User: The target is a dinitrogenase iron-molybdenum cofactor biosynthesis domain-containing protein from a Candidatus Bathyarchaeota archaeon, and the binder is a nanobody.

Target: MSKIRIAVPTKGDRGMRDNVADVFARAPTFTIIDLVDGKAKEVRVEENTASSLKQGTGPIVAKSLTDMGVDVVVAGELGPGATTLLEMSGIKAIRVAPGVKVSEAVRRALDELGSTQ

Starting design: QVQLQESGGGLVQAGGSLKLSCTASGLTDSIRILGWFRQIARKKREFVASIRVRIGYANYLDSVKGRFIISRDDAKNTLYLQMNSLKPEDTAVYYCAARENLANIYNEDNYNYWGQGTQVTVSS

How does this design sit?

Expert: It binds through CDR2 and CDR3 in the model. With each chain numbered sequentially, CDR2's Arg52 forms a salt bridge with target Asp71 and hydrogen bonds to the backbone of target Val70, Ser89 and Gly90. Binder Arg54, Ile55 and Tyr57 rest against nearby strands and loops. In CDR3, Asn104, Ile105 and Tyr106 gather around target Met88, at the end of a helix, while Asn101 bonds to the backbone of target Thr66.

Every structure here is computed, and every verdict on binding comes from a prediction of the interface, not a measurement.

User: What happens in the first trial, N59T+I105K?

Expert: The pair is predicted to impair binding severely, leaving no reliable pose. Binder Asn59 only grazes the target, but Ile105 lies against target Met88, Ser89 and Gly90 and shares a backbone hydrogen bond with Met88. A charged lysine may suit that snug site badly, though the two edits cannot be separated.

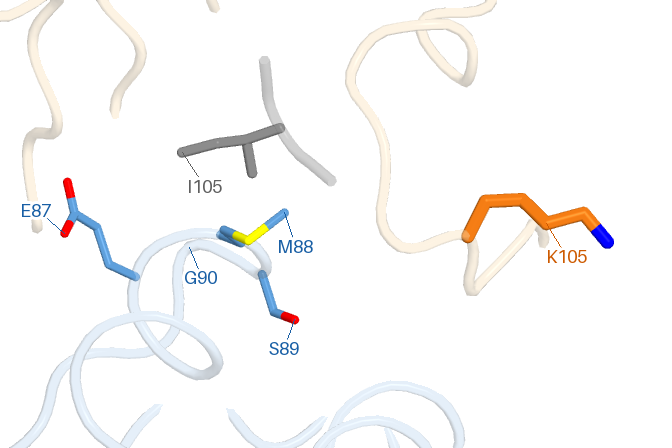
I105K laid onto the earlier design's pose near target Met88, Ser89 and Gly90, with the old side chain gray, the new one orange and target residues blue. In every panel, a dashed line is a polar contact in that particular model; the text goes by what most predictions agree on, which may be fewer bonds.

User: And R52L+I105V?

Expert: This is a far poorer predicted binder, with no dependable placement. Leucine cannot supply Arg52's salt bridge or its hydrogen bonds to the target backbone, and valine offers target Met88 less surface than isoleucine. Either loss could contribute.

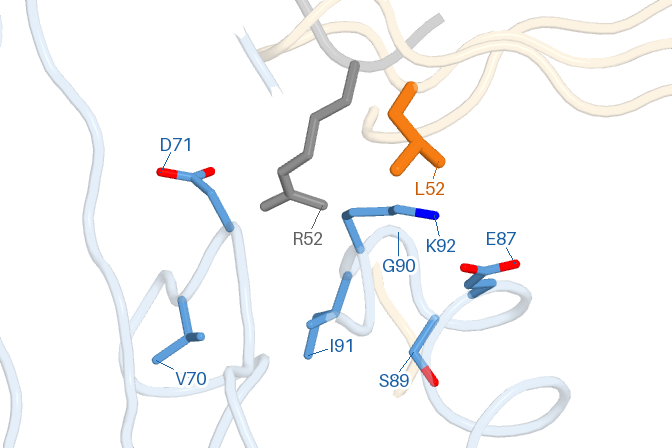
R52L beside target Val70, Asp71, Ser89 and Gly90.

User: What about Y57W?

Expert: The predicted effect is strongly negative. Binder Tyr57 lies across target Gly90, Ile91 and Lys92, whereas the tryptophan variant finds no convincing pose. The larger double ring may not fit there.

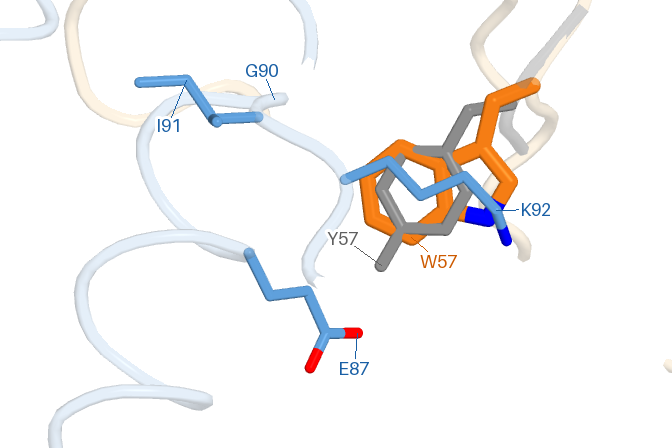
Y57W near target Gly90, Ile91 and Lys92.

User: How does N104D+Y106E fare?

Expert: It is predicted to impair binding greatly, and the pose becomes uncertain. Binder Asn104 bonds to target Met88 backbone to backbone, while Tyr106 touches Met88 and hydrogen-bonds to target Glu87. Two new negative charges near that glutamate could be repelled, and the tyrosine ring is gone too.

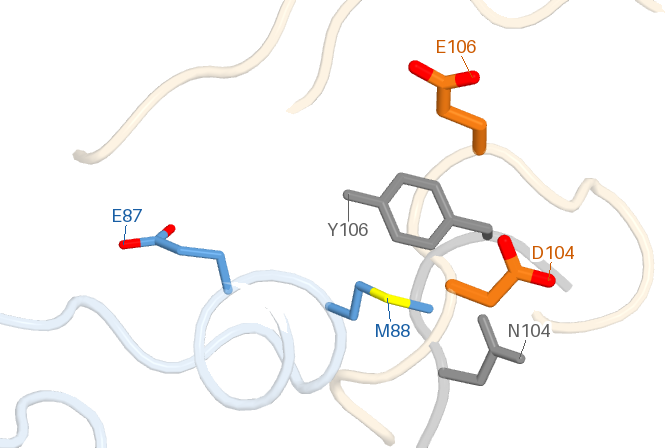
N104D+Y106E beside target Glu87 and Met88.

User: What does Y57S do?

Expert: It gives a much poorer predicted binder, again without a trustworthy pose. Serine is probably too short to cover target Gly90 through Lys92. Together with the tryptophan result, this suggests that binder position 57 needs an intermediate size.

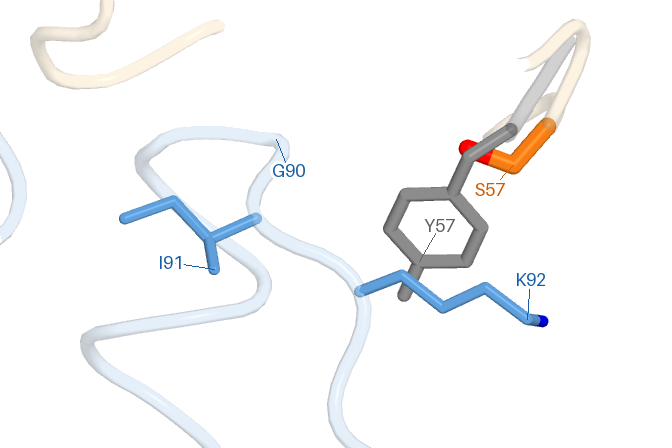
Y57S near target Gly90, Ile91 and Lys92.

User: And R54N?

Expert: This edit is predicted to improve binding. In CDR2, Arg54 simply leans on target Lys3 and Asp71, while Asn54 hydrogen-bonds to the Lys3 backbone and to Asp71. The short amide seems better placed for these bonds, and it removes a positive charge near a lysine. Binder Ile55 loses contact with target Lys92, but the variant becomes the parent sequence.

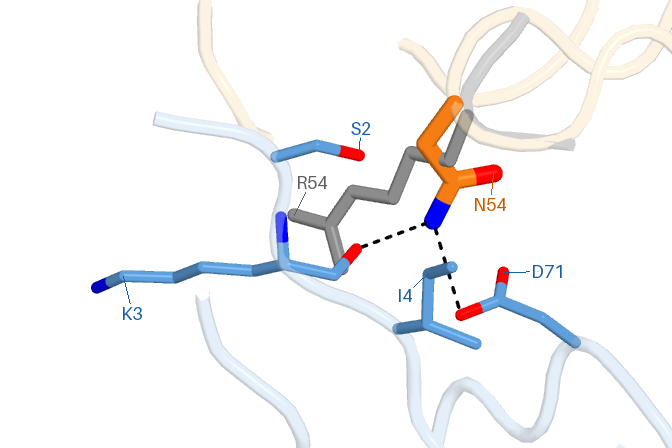
R54N beside target Lys3 and Asp71.

User: What comes of Y57H+A103S?

Expert: The predicted effect is positive, and both edits enter the parent sequence. Binder His57 keeps only target Lys92 of tyrosine's three partners. In CDR3, Ser103 brushes target Thr66, Met88 and Ser89, as alanine does. Binder Asn104 also shows a backbone hydrogen bond to Met88 that the preceding parent sequence lacks. That may help, but neither edit can be credited alone.

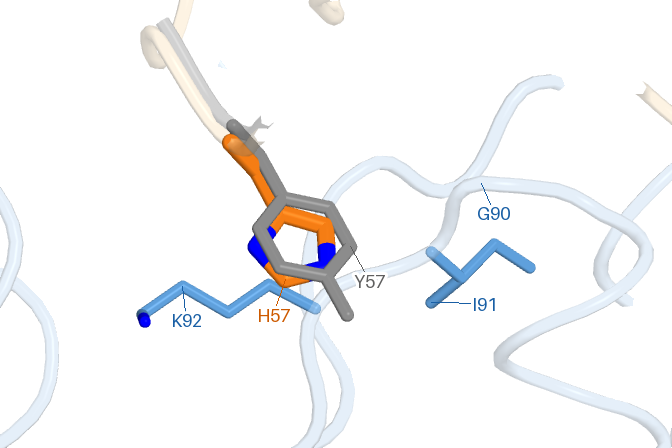
Y57H near target Gly90, Ile91 and Lys92.

User: How about S103A+Y106L?

Expert: That makes a poorer predicted binder. Leu106 holds no lasting contact, where tyrosine reaches target Glu87 and Met88, and Ala103 remains peripheral. Binder Asn104 loses its hold on Met88, and CDR1's Arg32 loses a hydrogen bond to the backbone of target Gly69, although binder Leu102 now meets Gly69. The missing ring is a plausible cause, but it is not tested alone.

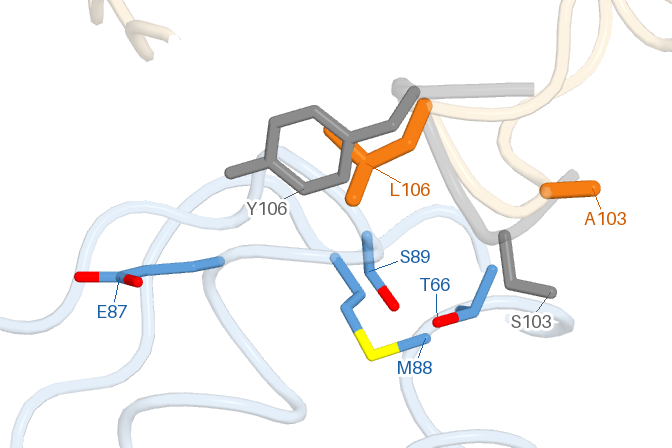
S103A+Y106L near target Thr66, Glu87, Met88 and Ser89.

User: What is the outcome of R52N?

Expert: It is predicted to impair binding drastically, with no credible pose remaining. This single edit isolates binder Arg52. Asparagine can donate hydrogen bonds, but it lacks the charge to pair with target Asp71 and probably the reach to bridge the backbone of target Val70, Ser89 and Gly90.

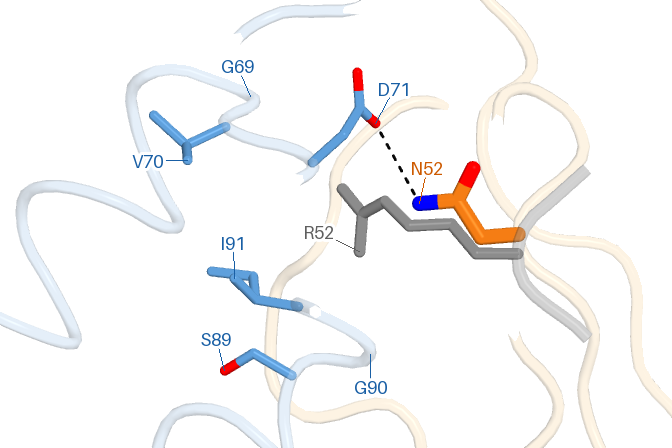
R52N beside target Val70, Asp71, Ser89 and Gly90.

User: And H57F?

Expert: The predicted effect is negative. Binder Phe57 covers target Gly90, Ile91 and Lys92, while histidine touches only Lys92, so the extent of contact does not explain the result. Perhaps this spot prefers a ring with some polarity.

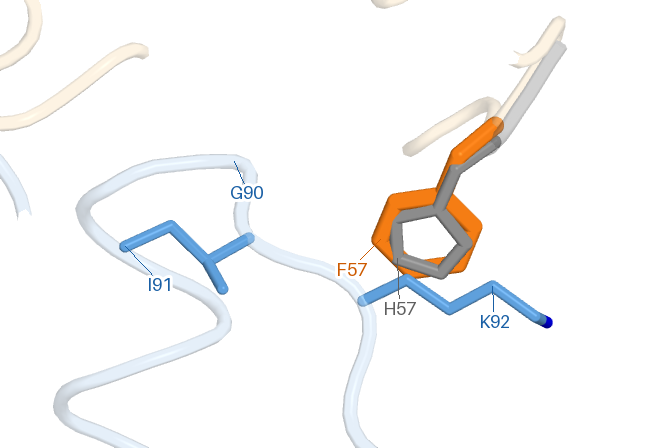
H57F near target Gly90, Ile91 and Lys92.

User: What about H57F+I105F?

Expert: The combination is a far poorer predicted binder and cannot be placed with confidence. H57F alone keeps a pose, so the further damage points to I105F, at least in this pairing. A rigid ring may crowd target Met88, Ser89 and Gly90, disturbing the backbone hydrogen bond that binder Ile105 makes there.

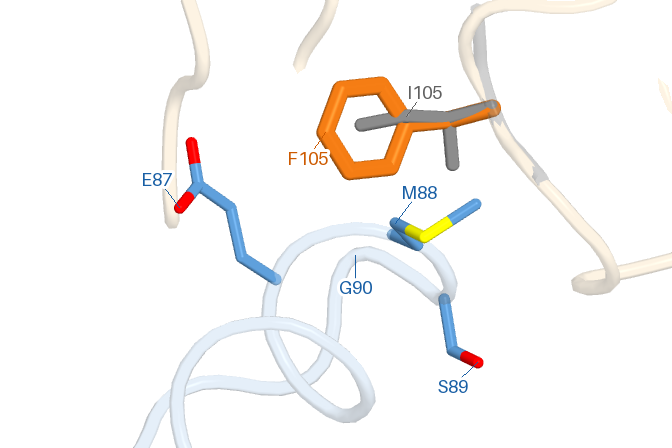
I105F laid onto the earlier design's pose near target Met88, Ser89 and Gly90.

User: How does R99M+S103A turn out?

Expert: It is predicted to improve binding greatly, and it becomes the parent sequence. The contacts do not show why. Neither arginine nor methionine at binder position 99 holds a contact with the target, and Ala103 skims the same residues as serine. Binder Arg32 even loses its bond to target Gly69, and Asn104 its contacts with target Met88. An effect on CDR3's own shape is possible, but neither edit is isolated.

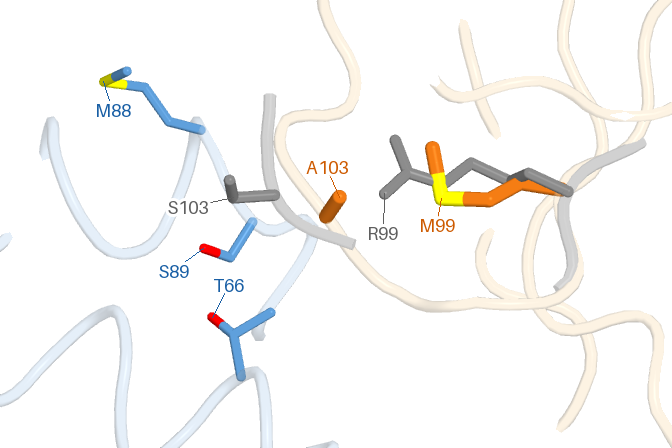
R99M+S103A, with target Thr66, Met88 and Ser89.

User: What does I55Y do?

Expert: The predicted effect is sharply negative, and no reliable pose emerges. CDR2's Ile55 nestles against target Ile4, Asp71 and Leu113. That partly hydrophobic patch suits a compact aliphatic side chain, and tyrosine is probably too long and bulky for it.

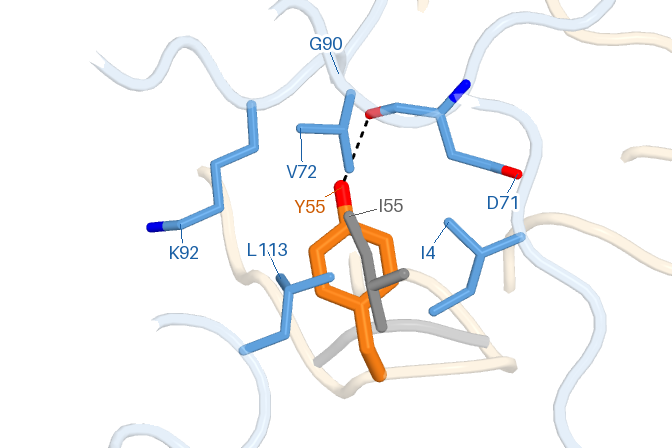
I55Y among target Ile4, Asp71 and Leu113.

User: And A103G+Y106F?

Expert: Predicted binding is essentially unchanged, so the parent sequence stays. Binder Gly103 remains at the edge of the interface. Phe106 rests on target Glu87 and Met88, where this parent's tyrosine touches only Met88. Binder Arg32 and Asn104 regain contacts, while Ile105 loses target Ser89. The ring at 106 seems to matter more than its hydroxyl, although the two edits could offset each other.

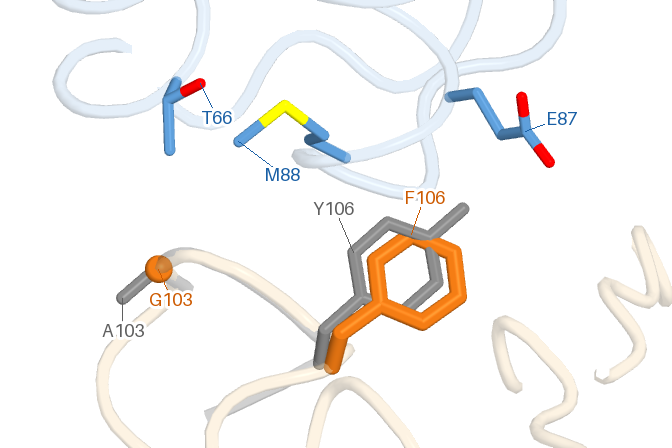
A103G+Y106F near target Thr66, Glu87 and Met88.

User: What happens with R52Y+N59Y?

Expert: The pair is predicted to impair binding heavily, leaving the pose unresolved. Tyrosine cannot reproduce binder Arg52's salt bridge to target Asp71 or its fan of hydrogen bonds. That loss could be enough, though Tyr59 also adds bulk where asparagine only skirts target Glu87 and Gly90.

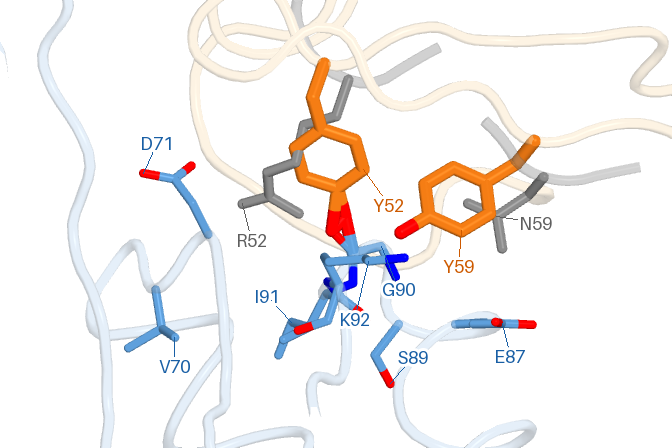
R52Y+N59Y near target Asp71, Glu87, Ser89 and Gly90.

User: And R52Y+Y106D?

Expert: This is a much poorer predicted binder, also without a dependable pose. Besides losing Arg52, the binder trades the ring lying on target Met88 for an acid near target Glu87. Both changes look unfavorable, and their shares are unknown.

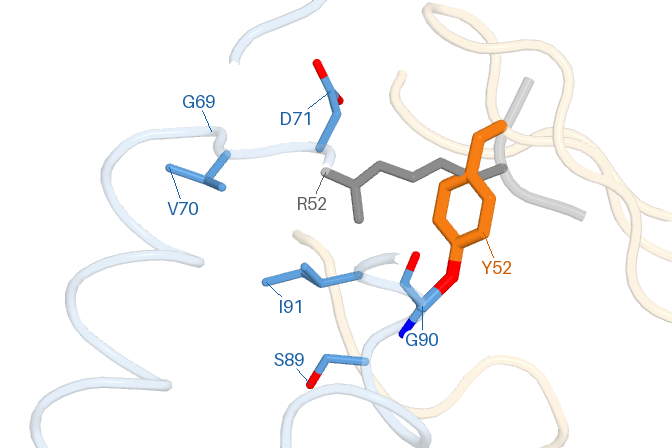
R52Y beside target Val70, Asp71, Ser89 and Gly90.

User: What about R32G+H57F?

Expert: The predicted effect is negative, so the parent sequence is kept. Glycine removes the salt bridge from binder Arg32 to target Asp71, and Phe57 again spreads over target Gly90 through Lys92. Smaller shifts follow: binder Tyr106 bonds to target Glu87, for example, while Arg52 no longer rests on Gly90. H57F is already unfavorable alone in an earlier parent sequence, so the cost of losing Arg32 is unclear.

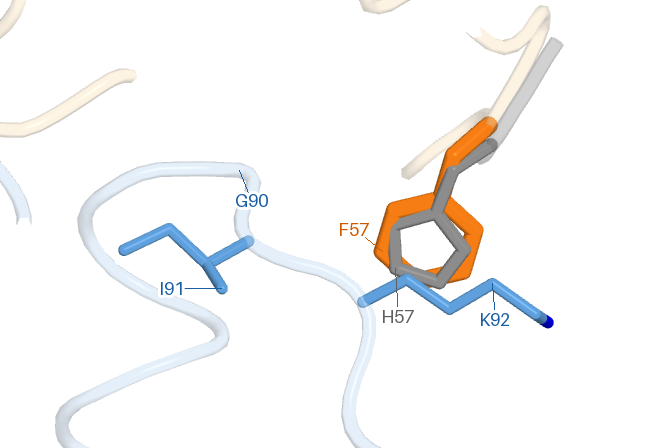
H57F near target Gly90, Ile91 and Lys92.

User: Which design is best overall?

Expert: The one carrying R54N+Y57H+R99M, with position 103 back at its original alanine. It is a far better predicted binder than the starting design, and its interface is modelled with confidence.

Final design: QVQLQESGGGLVQAGGSLKLSCTASGLTDSIRILGWFRQIARKKREFVASIRVNIGHANYLDSVKGRFIISRDDAKNTLYLQMNSLKPEDTAVYYCAAMENLANIYNEDNYNYWGQGTQVTVSS

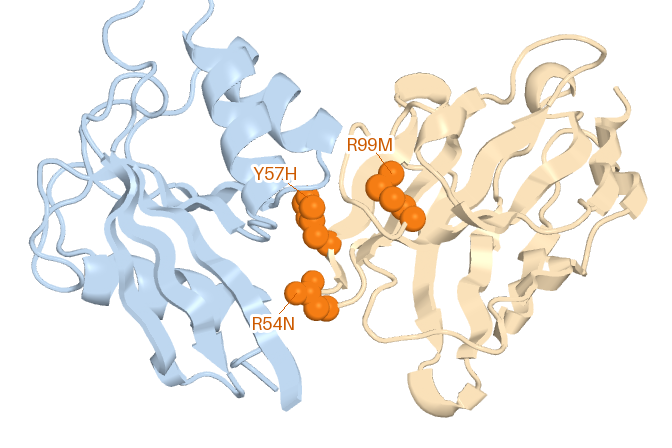
The whole final complex, with the target pale blue, the binder pale orange and side chains that differ from the start as orange spheres.

User: So what does this target want from a binder?

Expert: The predictions favor a polar network around target Asp71. Binder Arg52 anchors it, pairing with the acid and bonding to the backbone of target Val70, Ser89 and Gly90. Asn54 adds hydrogen bonds to Asp71 and target Lys3, and Arg32 adds a second salt bridge of less certain value.

Around that network, they favor closely sized side chains in the binder: isoleucine at 55 against target Ile4 and Leu113, histidine at 57 against target Lys92, and isoleucine at 105 with tyrosine or phenylalanine at 106 against target Met88. Met99 with Ala103 is also favored, for reasons the contacts leave open.

They argue against replacing Arg52, putting tyrosine at 55, or making 57 very large or very small. On the weaker evidence of paired edits, they also discourage charge or bulk at 105 and acids at 104 and 106, near target Glu87.